The target is a hydrolase from Rhodospirillales.

Target sequence: MDATRASLLIIDVQEKLYPACQEPDQTVANCCFLVKCANRLGVPVLVTEQYPKGLGHTAPEILELVGQNGDGPEGGNVISKVAFSAVSADGFIDKIEENTGRDQVVVVGMETHVCVLQTVMELIERGREVYLVADAVTSRSMHDKIFAIERMRDAGAKIVTRESVMFEWLRVAGTPEFKELSALIK

Starting nanobody, numbered sequentially rather than by an antibody scheme: DVQLVESGGGLVQPGGSLRLSCAASGDISRLMGVGWYRQAPGKQRELVATIIMGIYITYADSVKGRFTISRDNAKNTVYLQMNSLRPEDTAVYYCNAELAYEENDFYDYWGQGTLVTVSS

Structure prediction before any mutation:
Amino acid sequence: MDATRASLLIIDVQEKLYPACQEPDQTVANCCFLVKCANRLGVPVLVTEQYPKGLGHTAPEILELVGQNGDGPEGGNVISKVAFSAVSADGFIDKIEENTGRDQVVVVGMETHVCVLQTVMELIERGREVYLVADAVTSRSMHDKIFAIERMRDAGAKIVTRESVMFEWLRVAGTPEFKELSALIK
Amino acid sequence: DVQLVESGGGLVQPGGSLRLSCAASGDISRLMGVGWYRQAPGKQRELVATIIMGIYITYADSVKGRFTISRDNAKNTVYLQMNSLRPEDTAVYYCNAELAYEENDFYDYWGQGTLVTVSS
Repeated sequence: MDATRASLLIIDVQEKLYPACQEPDQTVANCCFLVKCANRLGVPVLVTEQYPKGLGHTAPEILELVGQNGDGPEGGNVISKVAFSAVSADGFIDKIEENTGRDQVVVVGMETHVCVLQTVMELIERGREVYLVADAVTSRSMHDKIFAIERMRDAGAKIVTRESVMFEWLRVAGTPEFKELSALIK
Repeated sequence: DVQLVESGGGLVQPGGSLRLSCAASGDISRLMGVGWYRQAPGKQRELVATIIMGIYITYADSVKGRFTISRDNAKNTVYLQMNSLRPEDTAVYYCNAELAYEENDFYDYWGQGTLVTVSS
């Protein structure tokens, strides 16, 4: 995994959705951790929201972090949808293609077996190298999460964790960014 | 063309119960959200309870544990069971349905409302 080739995709981590899912606080915290890594390492962040009029907006702590790097709603990096796959959302393909040379997509969000699954499958079909962050995705049911991850892995998604993403992006110890980011896991 | 008709309002004593019904007619195949709002005299309309995408249920904090929203898909009807009613629940209750026709093309439909009065 290469930070210069990566984008972070946050799928539907919304105020009225994530409290219904398993481990909601830890999932949101892991998303925030990855946004902090992305901000420090210059990885662009794209956010989707399913029917935000009904399900609310992305968790405020995530939006605040995304906005610190200019990737918030005012930058056009928060895309609303009613399709389950983010790939089918108006403007999504255009937005992801603005990140020229970034063929690695690191995926977090919810629900693992609905919007995450369909998005990952379509990204793989389009030739993207997809990394699914298993401790930053969730569903209302652990069975739905577990079997969706198995299906995505069988389709070619690379299953990772938040900590492995950070270390693969950092590559080298003893740098200012290593010291700053490694403090988040202590 | 979607029409919503509320029923079940009335006068009830504090601690009492009412069940509101909202019957929908027309084509609701594109339904994204359905629920209940209320408006007390001189106040803004506020959310009470919704069913979003047929799955996700949301309640206003003031009614959690006392009110229950449910849906009967065979009858195209949404219910609001109101228990342990308080005087501050007095309002006109409106049914709302939101349909999605295109990616950001949403249409809201509202009923005419049913009055609930909680008074001793």

Every structure and outcome here is a computational prediction, and none has been confirmed by experiment.

My guess from the modelling is that Y56I/F106W weakens binding. In the starting design, our first reference, the binder's Tyr56 in CDR2 lies against the target's Leu17, Leu55 and Arg140 and hydrogen-bonds to Glu111. Phe106 in CDR3 rests on the target's Tyr51 and Val82. Isoleucine cannot make that hydrogen bond, and tryptophan needs more room than phenylalanine. Either could matter, but the variant has no reliable placement to inspect.

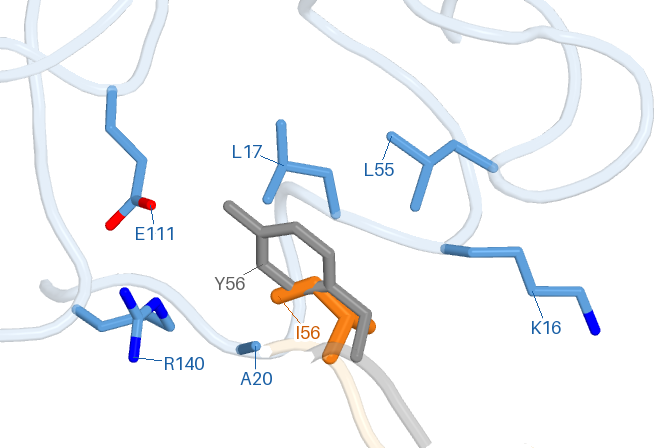
Y56I near the target's Leu17, Leu55, Glu111 and Arg140, with the old side chain in gray, the new one in orange and target residues in blue. These views use one predicted model apiece and draw its polar contacts as dashes; the description keeps to bonds found in a majority of the models.

Per the model, I55G/E103G probably lowers affinity a great deal. The binder's Ile55 only grazes the target's Arg140, while Glu103 in CDR3 touches the target's Lys81 and Asp90 and hydrogen-bonds to the backbone of Val82. The glycines remove both side chains and may loosen two loops at once. The variant does not dock convincingly, and the blame cannot be divided.

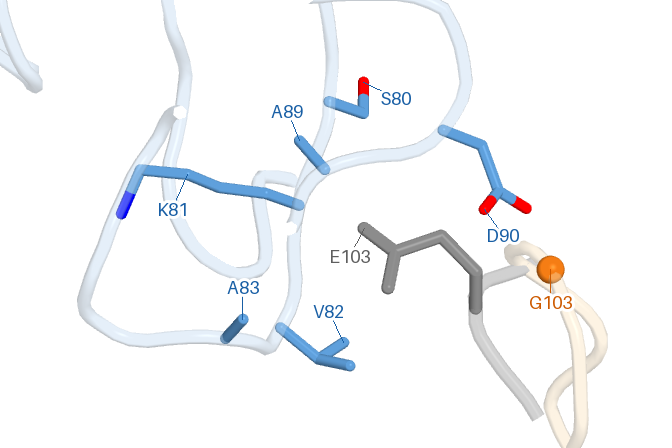
E103G beside the target's Lys81, Val82 and Asp90.

Against the target, M32W/E103W makes for a much worse predicted binder. Met32 in CDR1 fits against the target's Tyr51 and Val82, and Glu103 reaches Val82 too. Two large, rigid rings may crowd this patch, though that is only an inference, since the model finds no dependable arrangement.

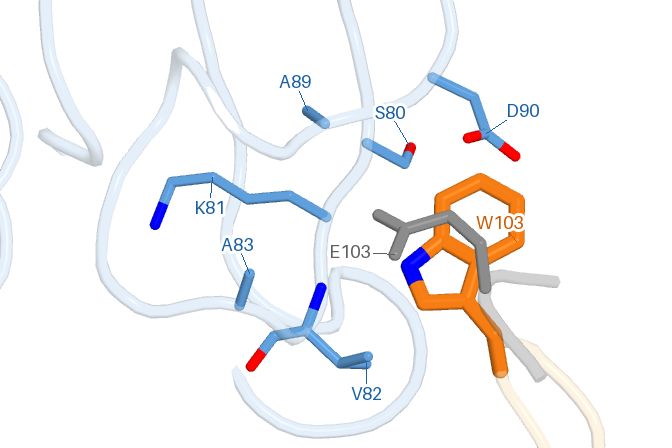
E103W with the target's Lys81, Val82 and Asp90.

As far as predicted binding goes, M32I/I55Q is detrimental. The binder's Ile32 keeps methionine's contacts with the target's Tyr51 and Val82, and Gln55 turns a glancing touch on Arg140 into a hydrogen bond. Elsewhere, the binder's Thr58 loses contact with the target's Lys16. That loss may contribute, but the contacts don't fully explain the drop. An added hydrogen bond does not guarantee a better design.

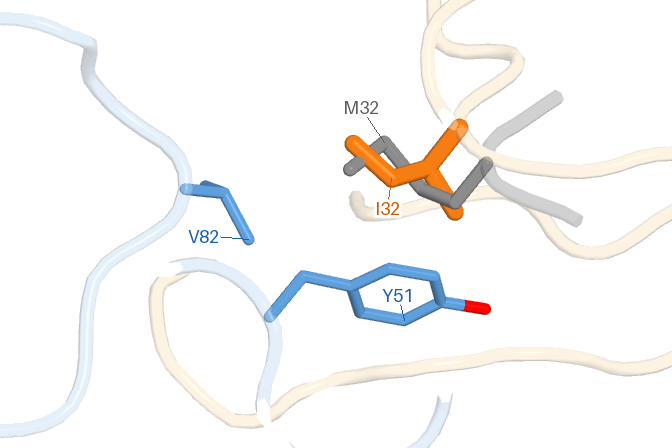
M32I against the target's Tyr51 and Val82.

Here's what M53N/I55Q is expected to do to this binder: it lowers affinity sharply. Met53 in CDR2 lies against the target's Gln50, Tyr51 and Phe84, a largely aromatic patch that suits a long, nonpolar side chain. Asparagine is shorter and polar. The previous variant still docked with Gln55 and this one has no clear placement, which casts suspicion on M53N without isolating it.

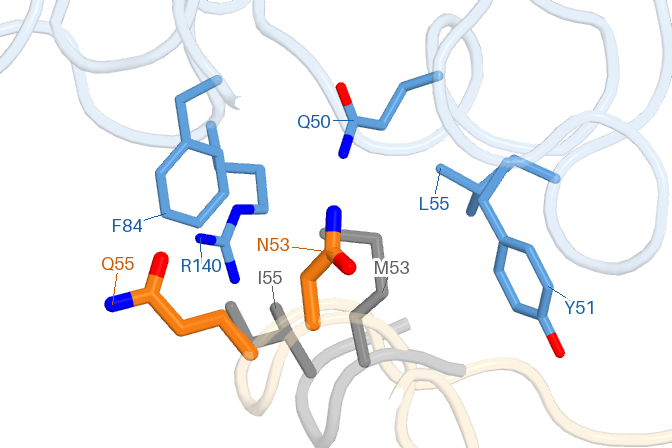
M53N and I55Q among the target's Gln50, Tyr51, Phe84 and Arg140.

My reading of the prediction is that G33A/T58D strengthens binding. In CDR1, Gly33 hardly reaches the target's Tyr51, whereas alanine's methyl group settles against it. In CDR2, Asp58 keeps threonine's contact with the target's Lys16 and adds a salt bridge, a natural pairing of opposite charges. These gains apparently outweigh losing the contact of the binder's Tyr56 with Arg140 and the hydrogen bond from its Glu103 to Val82. Both mutations enter the new reference.

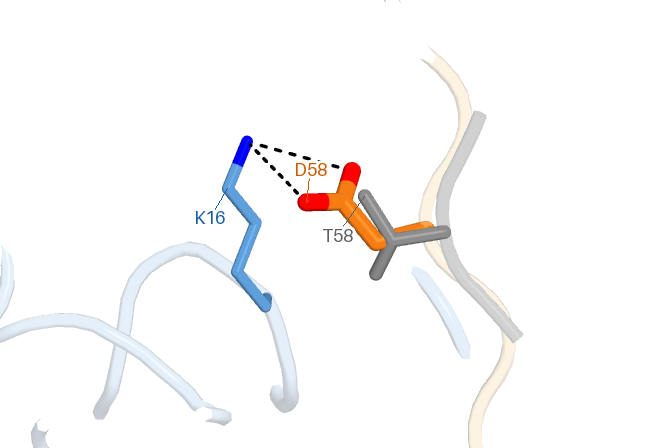
T58D next to the target's Lys16.

The model suggests that A33V/I55E greatly lowers affinity. In the reference, the binder's Ala33 meets the target's Tyr51, and Ile55 now rests against Arg140. Glutamate looks like a good partner for arginine, yet no trustworthy complex emerges. Valine may be too bulky at position 33, or position 55 may prefer a nonpolar side chain.

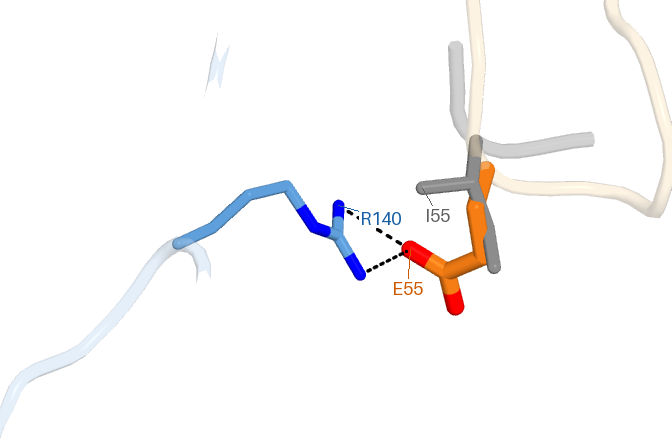
I55E near the target's Arg140.

I52S/F106W makes for a far worse binder, going by the prediction. Ile52 in CDR2 covers the target's Tyr51, Gly54 and Leu55, and a small, polar serine would leave much of that surface bare. Tryptophan again replaces the binder's Phe106 against Tyr51 and Val82. Both variants carrying Trp106 lack a credible placement, although each has a second mutation that could be responsible.

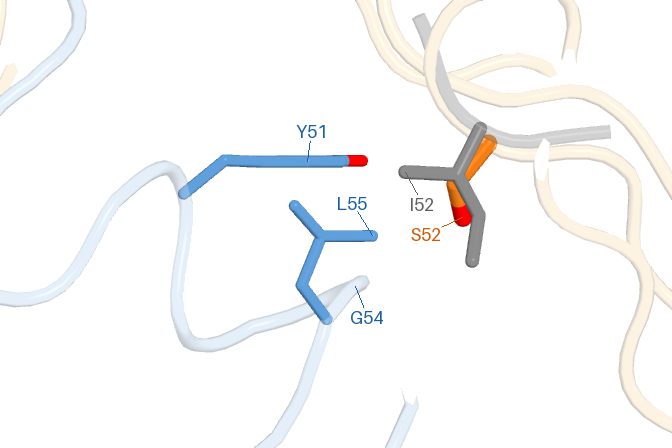
I52S beside the target's Tyr51, Gly54 and Leu55.

For modelled binding, I52W/I55D is strongly detrimental. Tryptophan keeps the binder's position 52 hydrophobic, but may not fit where isoleucine meets the target's Tyr51, Gly54 and Leu55. Aspartate offers Arg140 another acid in place of Ile55. The binder's position is again too uncertain to show whether a salt bridge could form.

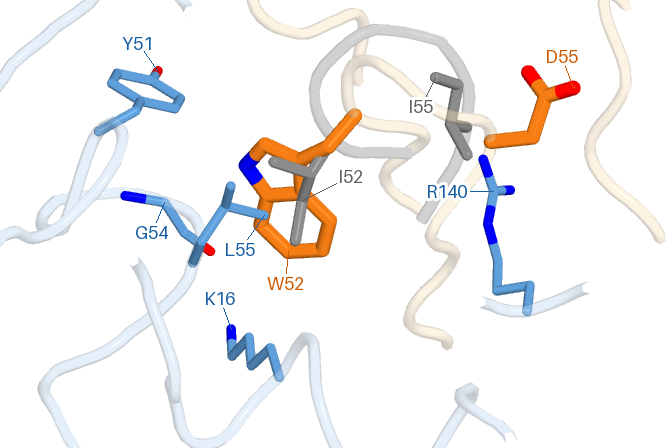
I52W and I55D with the target's Tyr51, Gly54, Leu55 and Arg140.

Here's what M53Y/Y56D does in the model: it cuts affinity steeply. The binder's flexible Met53, against the target's Gln50 and Tyr51, becomes a rigid ring. Its Tyr56, which touches the target's Leu17 and Leu55 and hydrogen-bonds to Glu111, becomes a short acid. A negative charge near two leucines and a glutamate is a plausible liability, but there is no well-defined complex to check.

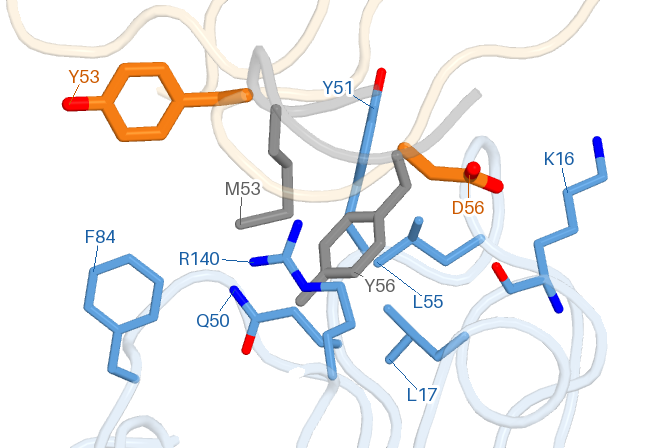
Y56D and M53Y near the target's Leu17, Gln50, Tyr51 and Leu55.

My guess, based on the model, is that I55Y/Y56N weakens binding severely. The binder's Tyr55 leans on the target's Arg140, as isoleucine did. Asn56 still touches the target's Leu55 and finds a hydrogen bond to the backbone of Lys16, but gives up Leu17 and the bond to Glu111. The binder's Glu103 also rearranges its contacts around Val82 and Asp90. Losing tyrosine's reach at position 56 is a likely cause, consistent with the isoleucine and aspartate variants.

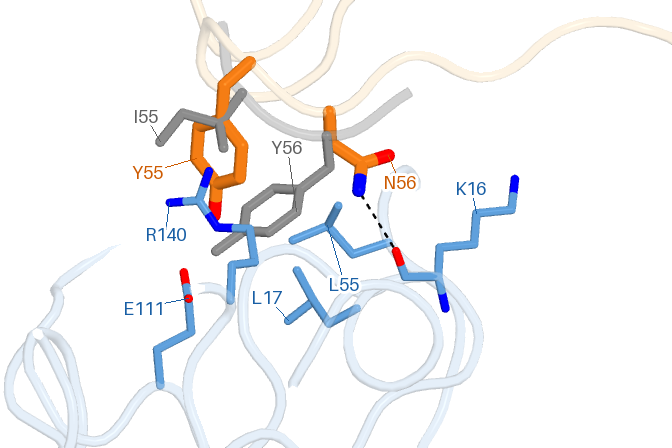
Y56N and I55Y among the target's Lys16, Leu17, Leu55, Glu111 and Arg140.

Per the model, E98D/N104S probably boosts affinity. In CDR3, Asp98 keeps glutamate's hydrogen bond to the target's Tyr51 and its salt bridge with Lys53, though it no longer presses against Tyr51. Asn104 only brushed the target's Ser80, and Ser104 has no lasting contact. Meanwhile, the binder's Phe106 gains contact with Lys53. The shorter acid may let these residues fit together better, although serine could also help by reshaping the loop. This variant becomes the reference.

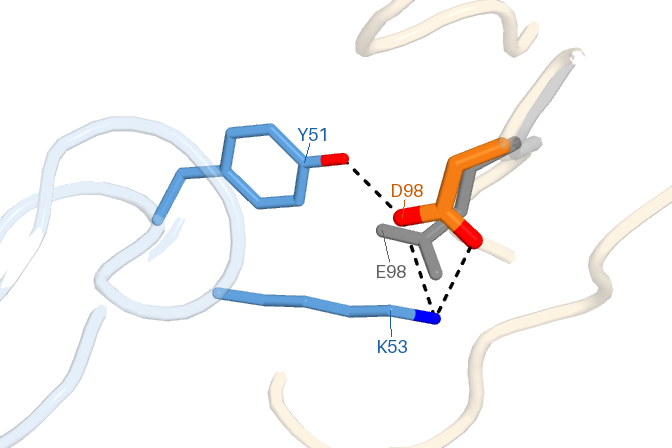
E98D with the target's Tyr51 and Lys53.

Against this target, I52R/E103R is predicted to make a worse binder. The binder's Arg52 keeps the target's Gly54 and Leu55 and hydrogen-bonds to the Gly54 backbone, but loses Tyr51. In the reference, the binder's Glu103 touches Lys81 and hydrogen-bonds to the backbone of Asp90, close to that residue's like charge. Arginine removes the repulsion, yet only skims Asp90. The binder's Asp58 also sits less snugly against Lys16, so the lost contacts seem to outweigh any gain.

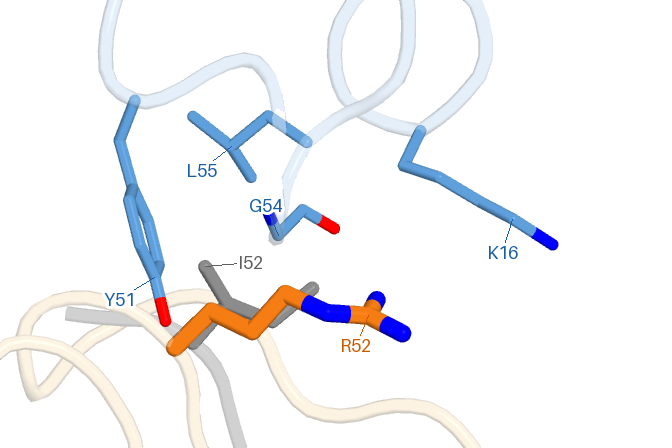
I52R near the target's Lys16, Tyr51, Gly54 and Leu55.

As far as computed binding goes, F106Y/D108S is detrimental. The binder's Tyr106 keeps the target's Tyr51 and Lys53 but loses Val82. Nearby in CDR3, neutral Ser108 cannot replace aspartate's salt bridge and scarcely reaches Lys53. The binder's Met53 also leaves Tyr51, and Glu103 trades Lys81 and Asp90 for a backbone hydrogen bond with Val82. The missing salt bridge and reduced nonpolar contact could both contribute.

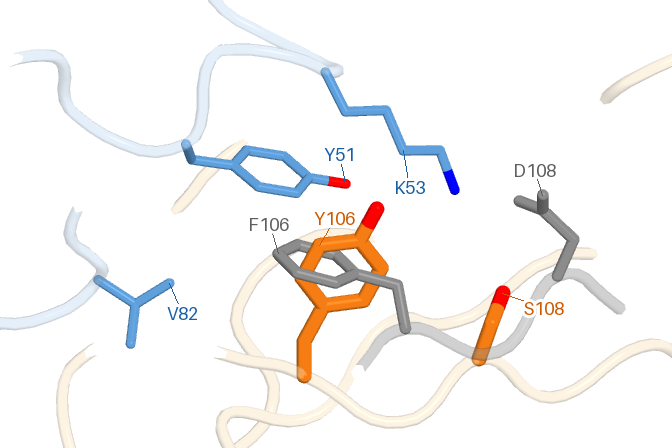
F106Y and D108S beside the target's Tyr51, Lys53 and Val82.

Here's what A33G/I52L is predicted to do: it keeps affinity about the same. The binder's Gly33 returns to a faint contact with the target's Tyr51, and Leu52 holds on to Gly54 and Leu55 while losing Tyr51. Those losses cost surprisingly little. This hints that Asp58 supplied more of the earlier gain than Ala33, unless leucine compensates here. The reference stays as it is.

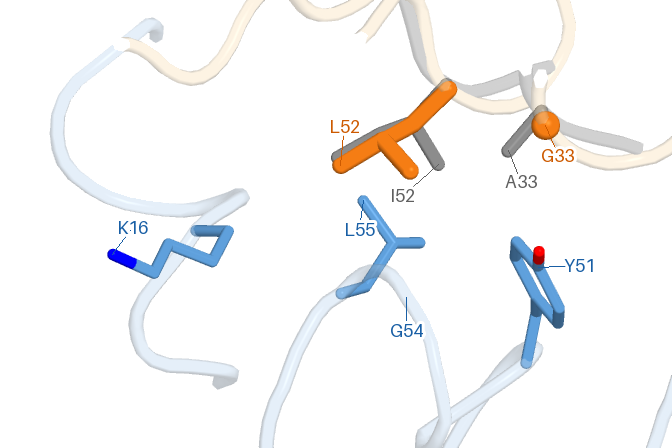
I52L and A33G with the target's Tyr51, Gly54 and Leu55.

I'd guess from the prediction that G54L/E103G leaves binding essentially unchanged. The binder's position 54 in CDR2 makes no consistent contact as either glycine or leucine. Gly103 gives up the contacts with the target's Lys81 and Asp90, but also removes a negative charge near Asp90, and the effects may cancel. This points toward I55G as the problem in the earlier double-glycine variant, although the background has since changed. Neither mutation is kept.

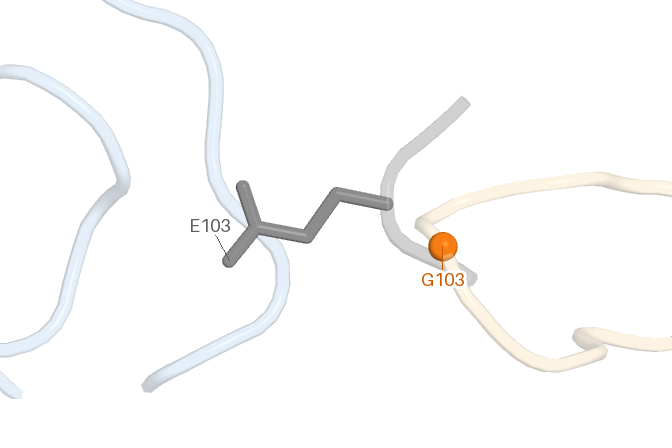
E103G, with the old binder laid onto the new pose and no target residue close enough to be drawn.

The best design overall carries G33A/T58D/E98D/N104S. It is predicted to bind far better than the starting nanobody, with moderate confidence in the modelled interface.

Final sequence: DVQLVESGGGLVQPGGSLRLSCAASGDISRLMAVGWYRQAPGKQRELVATIIMGIYIDYADSVKGRFTISRDNAKNTVYLQMNSLRPEDTAVYYCNADLAYEESDFYDYWGQGTLVTVSS

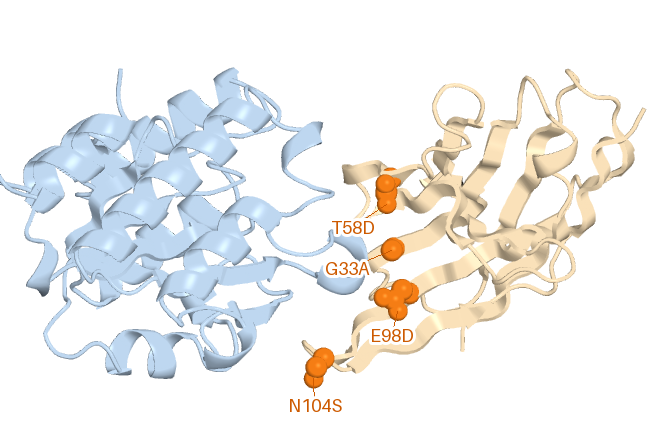
The whole final complex, with the target in pale blue, the binder in pale orange and the side chains that differ from the start as orange spheres.

The predictions favor a binder that surrounds the target's Tyr51 with moderately sized nonpolar side chains and offers acids to two lysines. On the binder, that means Met32, a small residue at 33, isoleucine or leucine at 52, Met53 and Phe106, which together also cover the target's Gly54, Leu55 and Val82. Asp58 pairs with the target's Lys16. Asp98 and Asp108 pair with its Lys53, and Asp98 also hydrogen-bonds to Tyr51. The binder's Tyr56 supplies both a ring for the target's Leu17 and Leu55 and a hydrogen bond to Glu111, while Ile55 is best left against Arg140. Binder positions 54, 103 and 104 appear more forgiving.

The predictions argue against crowding the interface with tryptophan, making binder positions 52 or 53 polar, shrinking Tyr56 or neutralizing Asp108. They also discourage adding a charge just because its opposite is nearby, since variants with an acid at 55 or arginine at 103 all fare worse. Every mutation was tested as part of a pair, so these preferences for individual positions remain inferences.